Researcher: The target is a GIY-YIG domain-containing protein from the Microgenomates group, with this sequence: MSWYLYITRCADGSLYTGITKNLVRRIREHNTDNKLGAKSLRYRRPVALAYYESFATQSEAARREKSIKRWTRKYKLKLIEGFILKNSC

The starting antibody Fv, numbered sequentially along each chain, is: VH: QVQLEQSGAEVKKPGSSVKVSCKASGPTSTVNIVSWVRQAPGQGLEWMGRIIPKKGKTNYAQKFQGRVTFTADKSTATSYMELRSLKSEDTAVYYCARQGDDSVILGLDVWGLGTTVTVSS VL: DIVMTQSPLSLPVIPGEPASISCRSSQSLKLSKDLSGLDWYLQKPGQSPQLLIYLSSLHASGVPDRFSGSGSGTDFTLTISRVEAEDVGVYYCLQDAQKPPSTFGGGTKLEIK

Computed backbone of the complex, before any changes:
Amino acid sequence: MSWYLYITRCADGSLYTGITKNLVRRIREHNTDNKLGAKSLRYRRPVALAYYESFATQSEAARREKSIKRWTRKYKLKLIEGFILKNSC
Amino acid sequence: QVQLEQSGAEVKKPGSSVKVSCKASGPTSTVNIVSWVRQAPGQGLEWMGRIIPKKGKTNYAQKFQGRVTFTADKSTATSYMELRSLKSEDTAVYYCARQGDDSVILGLDVWGLGTTVTVSS
Amino acid sequence: DIVMTQSPLSLPVIPGEPASISCRSSQSLKLSKDLSGLDWYLQKPGQSPQLLIYLSSLHASGVPDRFSGSGSGTDFTLTISRVEAEDVGVYYCLQDAQKPPSTFGGGTKLEIK
């Protein structure tokens, strides 16, 4: 059973980092559900999935989340770039 | 917002070549993957290949291998598709489409309007 | 090359009724437990294709909630809960698995009856 760290890109171009067990459900919640979605994303919709990593445990995903949240926007964009280019080769 | 501007319609004779341009306008991008897709009259979409301009890498569908070349000019944000040894079966609308332009969307989210290429004797 | 098979080829519908379009791949498109490398596109009459669904289930920007993508592995469905007149056109699936080439399905023409 996998946990995910993920990054979304919001309508205003900002980046949001989170963790979940289910990417599709969570992205839909952020886009459509004012109770279950993150409050900070309510006015930045739509959000789109830009990046994910799989982990075996919630603790591993949470550690990665804390690390990435401290990164500059430039570093997060480099992470996303590497992910997109790797999947394209 | 990125837009893709394609060169105008072309009429070609069999055996000749065509080169279609696709210029991106809007913010400059660190990631840009350009795909080429064609559609013959009354037919479905056909993936021709893609180019990753930053890496200079191309992937072509086997049907076009050896007949098609994709290039890109980063200074003008323009990609090119050249199809050689044209046959009547190459009559189609040729689209460029983009993936991953600072974009978080992994699908082909921006499309050009298409370039009609007619191959007739 | 991964073969993509769409059905039906033509789908006449009455406005307000649901529609379902099937896409099957010759190989698994699974990327994770939640995501598969399968997109859905709509080409309205006289227009360029537009992205509706990416990674099997995620909505592209501006896509109405009446569209949903489901399925995993080799079997995928695009569902329109209530067809509107503006939904007319040809629907294509595209596999974008990790290895080129990508391949389109043959298309499903949705029309108002």
């Amino acid at each position: 059973m996998s946990w995910y760290l993920y990054i979304t890109r919001c309508a205003d171009g900002s980046l949001y980092t989170g963790i979940t067990k289910n990417l599709v459900r969570r992205i839909r919640e952020h886009n459509t559900d004012n109770k279950l979605g993150a409050k900070s994303l309510r006015y930045r919709r739509p959000v789109a999935l830009a990046y994910y990593e799989s982990f075996a445990t919630q603790s591993e995903a949470a550690r990665r989340e804390k690390s990435i949240k401290r990164w500059t926007r430039k570093y997060k964009l480099k992470l996303i770039e590497g992910f997109i280019l790797k999947n394209s080769c | 917002q990125v837009q893709l501007e394609q060169s105008g319609a072309e009429v070609k004779k069999p055996g000749s070549s065509v080169k279609v341009s696709c210029k991106a306008s809007g913010p400059t991008s660190t990631v840009n993957i350009v795909s080429w897709v064609r559609q013959a009259p009354g037919q479905g979409l056909e993936w021709m290949g893609r180019i990753i301009p930053k890496k200079g890498k191309t992937n072509y569908a086997q049907k076009f291998q050896g007949r098609v070349t994709f290039t890109a000019d980063k200074s003008t944000a323009t990609s090119y598709m050249e199809l050689r040894s044209l046959k009547s079966e190459d009559t189609a609308v040729y689209y460029c489409a983009r993936q991953g332009d600072d974009s978080v969307i992994l699908g082909l989210d921006v499309w050009g309007l298409g370039t009609t290429v007619t191959v007739s004797s | 090359d991964i073969v993509m098979t769409q059905s039906p080829l033509s789908l006449p519908v009455i406005p307000g009724e649901p529609a379902s379009i099937s896409c099957r791949s010759s190989q698994s498109l699974k990327l994770s437990k939640d995501l598969s490398g399968l997109d859905w596109y709509l080409q309205k009459p006289g227009q360029s294709p537009q992205l509706l669904i990416y990674l099997s289930s995620l909505h592209a920007s501006g896509v109405p909630d009446r569209f949903s993508g489901s399925g995993s592995g080799t079997d995928f469905t695009l569902t329109i809960s209530r067809v509107e007149a503006e939904d007319v056109g040809v629907y294509y699936c595209l596999q974008d698995a990790q290895k080129p080439p990508s391949t389109f399905g043959g298309g499903t023409k949705l029309e108002i009856k």

Modeller: Every structure and binding effect discussed here is a prediction, and none is a measurement.

Researcher: Light Tyr54, a framework residue, hydrogen-bonds to the backbone of target Leu49. What does Tyr54Phe do?

Modeller: Predicted binding is far weaker, and the mutant has no reliable pose. Removing the hydroxyl may leave a hydrophobic ring where a polar group fits better, though that scarcely explains so large a drop.

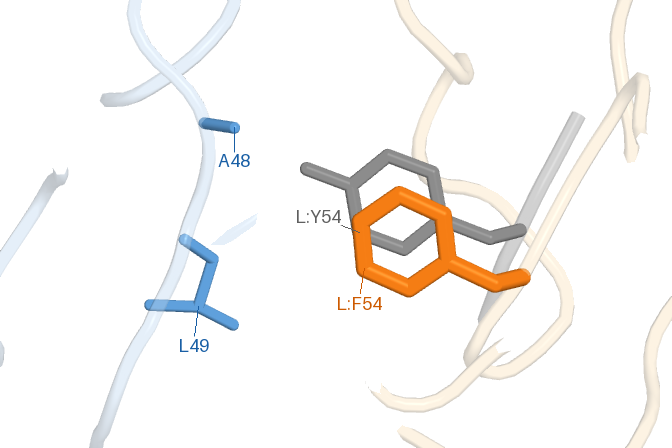
Light Tyr54Phe beside target Ala48 and Leu49, with the old side chain gray, the new one orange and target residues blue. Here and below, any dashes link polar atoms that lie close in one sampled model; the description keeps to bonds found in a majority of the models.

Researcher: Heavy Ser29 in CDR-H1 has no consistent contact with the target. How does Ser29Phe fare?

Modeller: It ranks higher and becomes the incumbent. Phe29 finds no stable partner either, so any benefit is probably indirect. Heavy Val31 now rests against target Leu85, while light Lys33 and Tyr54 lose hydrogen bonds to target Ser2 and Leu49, respectively.

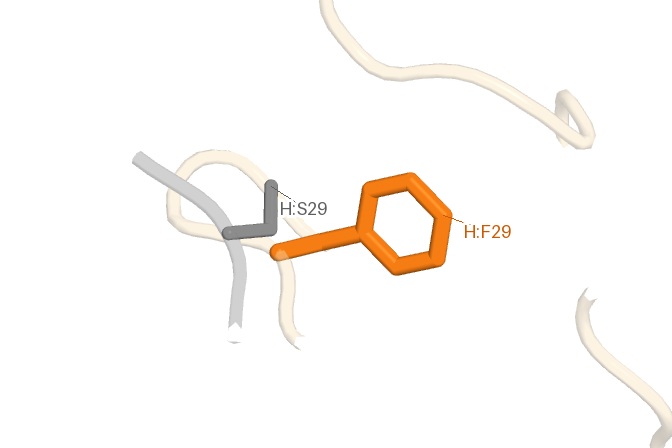
Heavy Ser29Phe, with no target residue near enough to draw.

Researcher: Light Ser32 in CDR-L1 lies against target Tyr4 and hydrogen-bonds to it. What about Ser32His?

Modeller: That mutant is predicted to bind more weakly, so Ser32 stays. Histidine touches target Tyr4 and Tyr52 without the hydrogen bond, and light Lys33 and Asp34 lose their backbone bonds to Tyr4. The larger ring probably nudges the loop out of position.

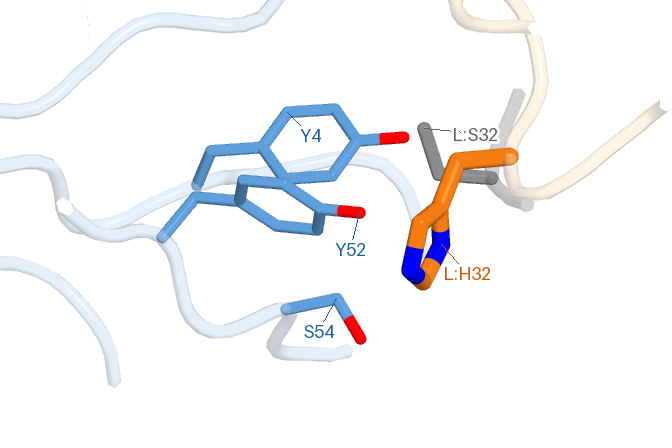
Light Ser32His near target Tyr4, Tyr52 and Ser54.

Researcher: Heavy Asp101 in CDR-H3 forms a salt bridge with target Arg9. What happens with Asp101Leu?

Modeller: The mutation is predicted to be advantageous and is kept. Leucine packs against Arg9 and hydrogen-bonds to it through its own backbone, while heavy Phe29 reaches target Leu77. Arginine has a hydrocarbon stem, and covering it may be worth more than an exposed salt bridge competing with water.

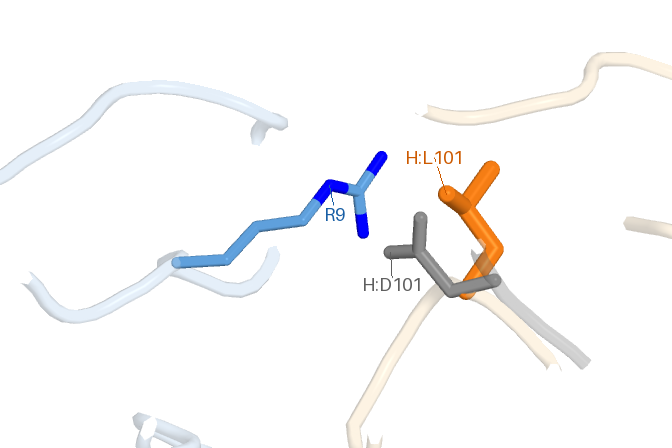
Heavy Asp101Leu beside target Arg9.

Researcher: Light Lys33 in CDR-L1 touches target Ser2 and Tyr4, bonds to Tyr4 through its backbone, and hydrogen-bonds to the backbone of target Lys21. And Lys33Asp?

Modeller: It ranks far lower and is dropped. Aspartate keeps the backbone bond to Tyr4 and bonds to the Ser2 backbone, but loses the packing and the Lys21 link. Light Ser32 and Asp34 also lose bonds to Tyr4. Lysine's reach probably matters, and a negative charge beside Asp34 may unsettle the loop.

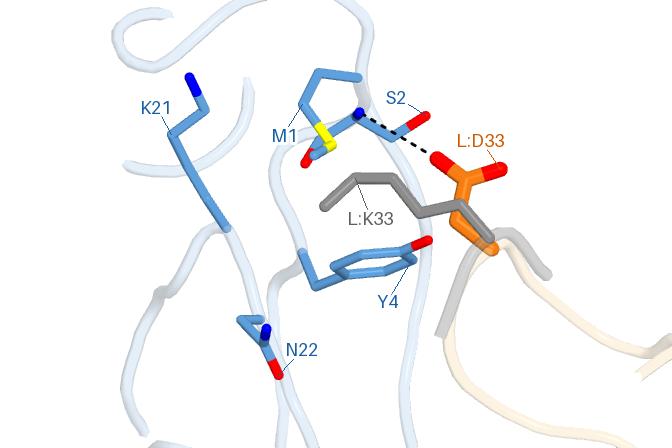
Light Lys33Asp near target Ser2, Tyr4, Lys21 and Asn22.

Researcher: Light Leu35 in CDR-L1 sits against target Leu23 and Tyr52, and light Tyr54 again bonds to the target Leu49 backbone. What if Leu35Glu and Tyr54Phe come together?

Modeller: The pair is predicted to be severely damaging, with no dependable pose, so the incumbent stands. A charge probably suits that hydrophobic patch poorly, but Tyr54Phe alone has a similar effect in the starting design, so the glutamate's share is unknown.

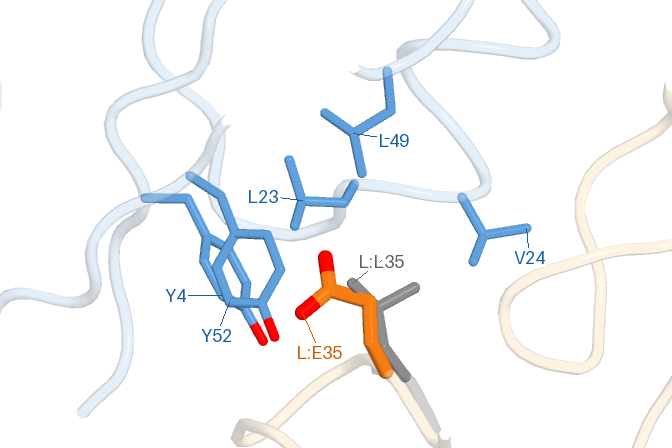
Light Leu35Glu, laid onto the earlier design's pose, near target Tyr4, Leu23 and Tyr52.

Researcher: Heavy Asp102 in CDR-H3 hydrogen-bonds to target Arg9 through its backbone. Where does Asp102Ser land?

Modeller: Predicted binding is stronger, making this the incumbent. Serine holds no lasting contact with the target, so the contacts leave the gain unexplained.

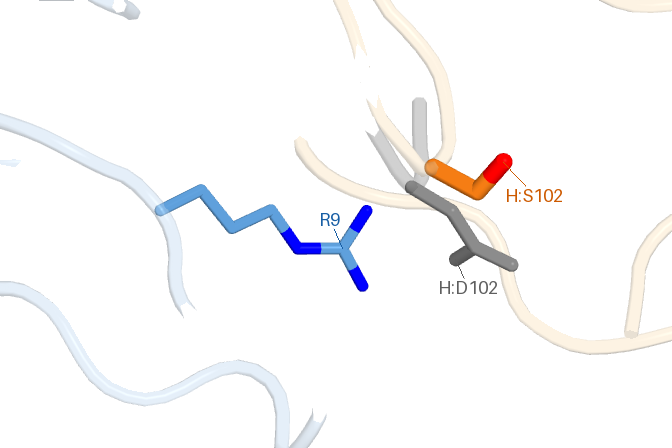
Heavy Asp102Ser near target Arg9.

Researcher: Light Ser32 still packs and hydrogen-bonds with target Tyr4, and light Ser57 in CDR-L2 touches target Val24. How about Ser32Asn with Ser57Ala?

Modeller: The mutant ranks higher, and both mutations carry forward. Asn32 leans on Tyr4 without the hydrogen bond, Ala57 stays against Val24, and light Asp34 gains packing with target Leu23. Heavy Phe29 leaves target Leu15, Leu77 and Ile80. Alanine may suit the nonpolar valine better than serine does, but neither mutation can be credited alone.

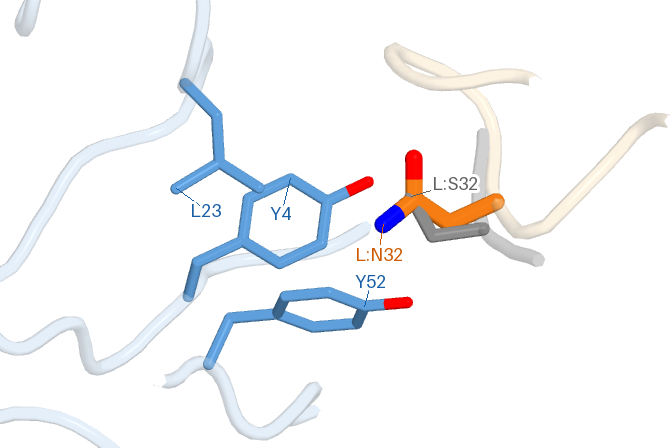
Light Ser32Asn near target Tyr4, Leu23 and Tyr52.

Researcher: Heavy Ile52 in CDR-H2 only grazes target Leu85. What is the effect of Ile52Ser?

Modeller: It is predicted to be tolerated, with about the same rank, and the incumbent keeps isoleucine. Serine brushes target Leu85 and Cys89, while heavy Ile33 picks up packing on Leu85. So marginal a contact seems to place little demand on the side chain.

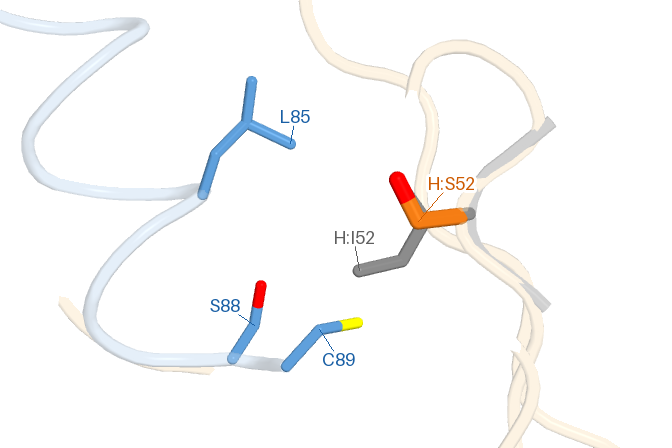
Heavy Ile52Ser near target Leu85, Ser88 and Cys89.

Researcher: Light Asn32 rests on target Tyr4. What does Asn32Leu give?

Modeller: Predicted binding is weaker, so asparagine remains. Leucine contacts target Tyr4 and Tyr52, but light Lys33 loses its packing on target Ser2 and Tyr4 and its bond to Lys21. As with histidine, a bulkier residue here appears to disturb its neighbour.

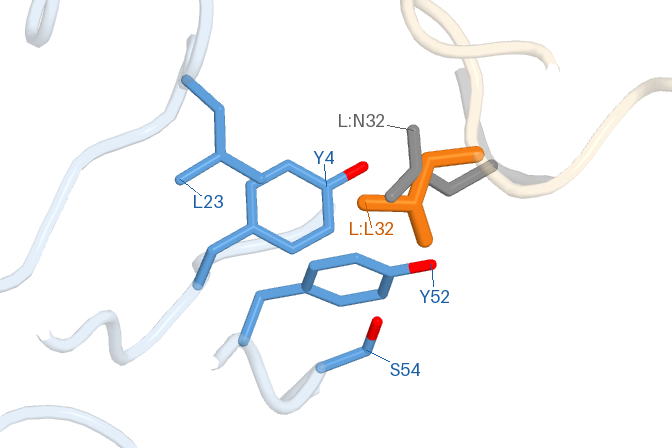
Light Asn32Leu near target Tyr4, Leu23 and Tyr52.

Researcher: In CDR-H3, heavy Ser102 skims target Arg9, Ala48 and Ala50, and heavy Leu106 has no regular partner. Light Tyr54 bonds to the target Leu49 backbone. What follows from heavy Ser102Gln and Leu106Gln with light Tyr54Asn?

Modeller: This mutant is predicted to bind more tightly and takes over as incumbent. Gln102 packs against target Pro46, while Gln106 and Asn54 make no persistent contact. Heavy Ile105 settles onto target Leu49 and Ala50, and heavy Thr30 meets target Glu81. The smaller residue at light 54 may make room for CDR-H3, although the mutations' effects cannot be separated. The tyrosine's hydrogen bond is evidently dispensable in this setting.

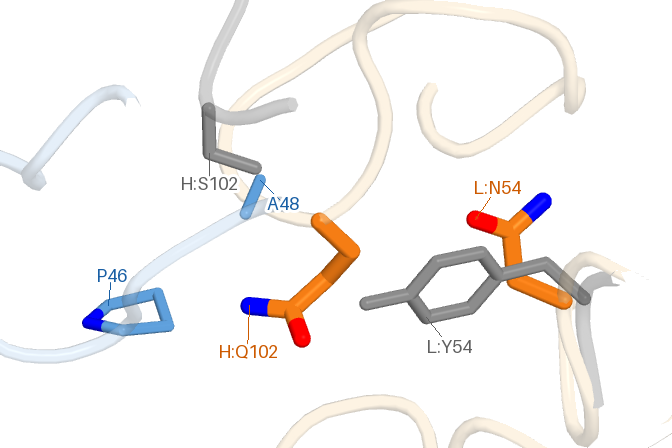
Heavy Ser102Gln and light Tyr54Asn near target Pro46 and Ala48, with the old binder laid onto the new pose.

Researcher: Heavy Phe29 now lies against target Arg9, and heavy Ser103 in CDR-H3 grazes Arg9 and Ala48. Light Asp34 in CDR-L1 contacts target Tyr4, Asn22 and Leu23, hydrogen-bonding to the Leu23 backbone. What about heavy Phe29Ile and Ser103Thr with light Asp34Ala?

Modeller: The combination ranks much lower and is discarded. Ile29 has no firm contact, Thr103 brushes target Ala48 and Leu49, and Ala34 hardly reaches the target. Heavy Val104 also comes off target Arg9 and Ile84. Losing the aspartate's bond and packing is a plausible cause, but the other mutations may contribute.

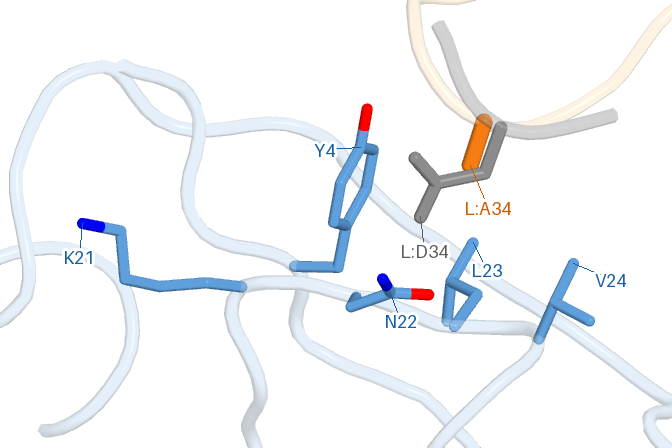
Light Asp34Ala near target Tyr4, Asn22 and Leu23.

Researcher: Heavy Phe29 touches target Arg9, and heavy Gly100 in CDR-H3 bonds to that arginine through its backbone. How do Phe29Tyr and Gly100Asp do together?

Modeller: Predicted binding is much weaker, leaving the incumbent in place. Asp100 forms a salt bridge with Arg9, but Tyr29 has no settled contact. Heavy Thr30 and Val31 lose their packing on target Glu81, and Val31 also leaves target Ile84. Either the added hydroxyl or a side chain in place of glycine could be shifting the heavy loops.

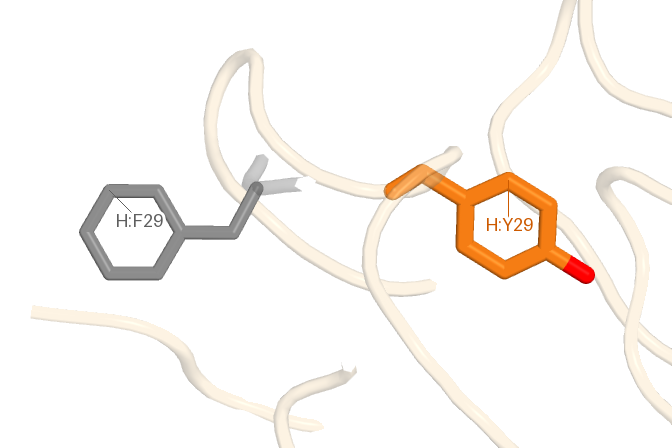
Heavy Phe29Tyr, with the old binder laid onto the new pose and no target residue near enough to draw.

Researcher: Light Leu35 nestles against target Leu23. What happens with Leu35Tyr?

Modeller: It is predicted to be strongly damaging and is not kept. Tyrosine packs with target Tyr4 and Leu23 and hydrogen-bonds to the Leu23 backbone, yet heavy Val104 loses target Arg9, Ala50 and Ile84. The big ring may tilt the antibody, gaining local contacts at the expense of CDR-H3.

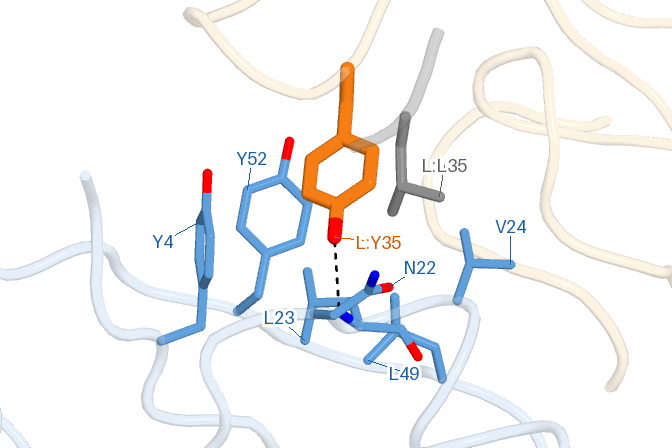
Light Leu35Tyr near target Tyr4, Leu23 and Tyr52.

Researcher: Light Gln98 in CDR-L3 makes glancing contact with target Lys86 through Cys89. And Gln98Arg?

Modeller: Predicted binding is essentially unchanged, and glutamine stays. Arginine likewise only skims target Lys86, Asn87 and Cys89, probably leaving its charge in solvent.

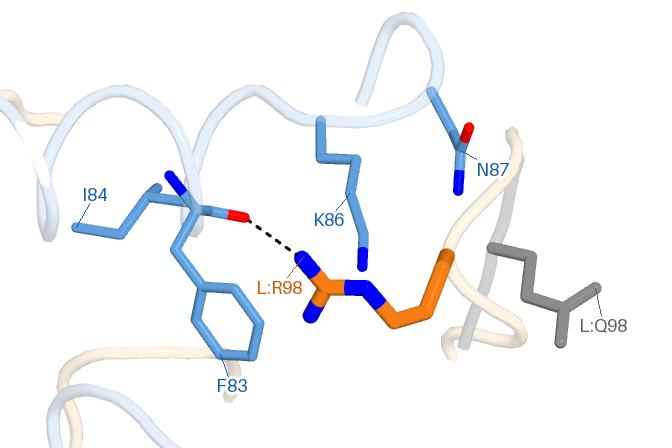
Light Gln98Arg near target Phe83, Ile84, Lys86 and Asn87.

Researcher: Heavy Phe29 rests on target Arg9, and heavy Arg50 in CDR-H2 bonds to the target Ser88 backbone. Heavy Ile105 in CDR-H3 packs against target Leu49, Ala50, Tyr52 and Phe83. What do Phe29Ile, Arg50Asn and Ile105Glu do?

Modeller: The mutant ranks lower, so the incumbent holds. Ile29 still touches Arg9, but Asn50 barely reaches Ser88, and Glu105 trades the hydrophobic cluster for target Ala48. Both the shortened reach and a charge beside a nonpolar surface could hurt, and their shares are unresolved.

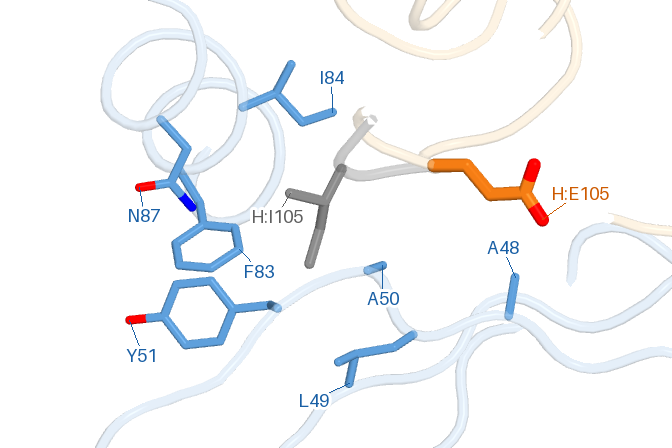
Heavy Ile105Glu near target Ala48, Leu49, Ala50 and Phe83.

Researcher: Which design is best overall?

Modeller: The incumbent, which ranks far higher than the start and has a confidently predicted interface. It carries heavy Ser29Phe, Asp101Leu, Asp102Gln (by way of serine) and Leu106Gln, plus light Ser32Asn, Tyr54Asn and Ser57Ala.

Its sequence is: VH: QVQLEQSGAEVKKPGSSVKVSCKASGPTFTVNIVSWVRQAPGQGLEWMGRIIPKKGKTNYAQKFQGRVTFTADKSTATSYMELRSLKSEDTAVYYCARQGLQSVIQGLDVWGLGTTVTVSS VL: DIVMTQSPLSLPVIPGEPASISCRSSQSLKLNKDLSGLDWYLQKPGQSPQLLINLSALHASGVPDRFSGSGSGTDFTLTISRVEAEDVGVYYCLQDAQKPPSTFGGGTKLEIK

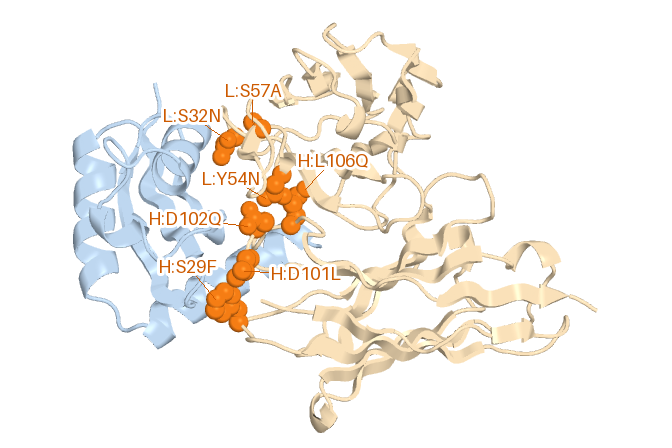
The whole final complex, with the target pale blue, the binder pale orange and side chains that differ from the start as orange spheres.

Researcher: What does this target want from a binder?

Modeller: Around target Tyr4 and Leu23, the predictions favor a compact polar residue at light 32, long, positive Lys33, hydrogen-bonding Asp34 and aliphatic Leu35. Nonpolar light Ala57 and Leu58 cover target Val24.

At target Arg9, they favor packing from heavy Phe29 and Leu101, with backbone hydrogen bonds from heavy Gly100 and Leu101. Hydrophobic heavy Val104 and Ile105 cover the surface around target Ala50, Phe83 and Ile84. Heavy Lys54 pairs with target Glu81 and heavy Arg50 bonds to target Ser88, though neither is varied alone. Heavy 52 and light 98 appear more forgiving.

The predictions disfavor bulky residues at light 32, aspartate at light 33, tyrosine at light 35 and phenylalanine at light 54. Less certainly, they argue against acidic side chains near target Arg9 or on the hydrophobic patches. Above all, they disfavor gaining a local contact at the cost of those the other loop residues already make.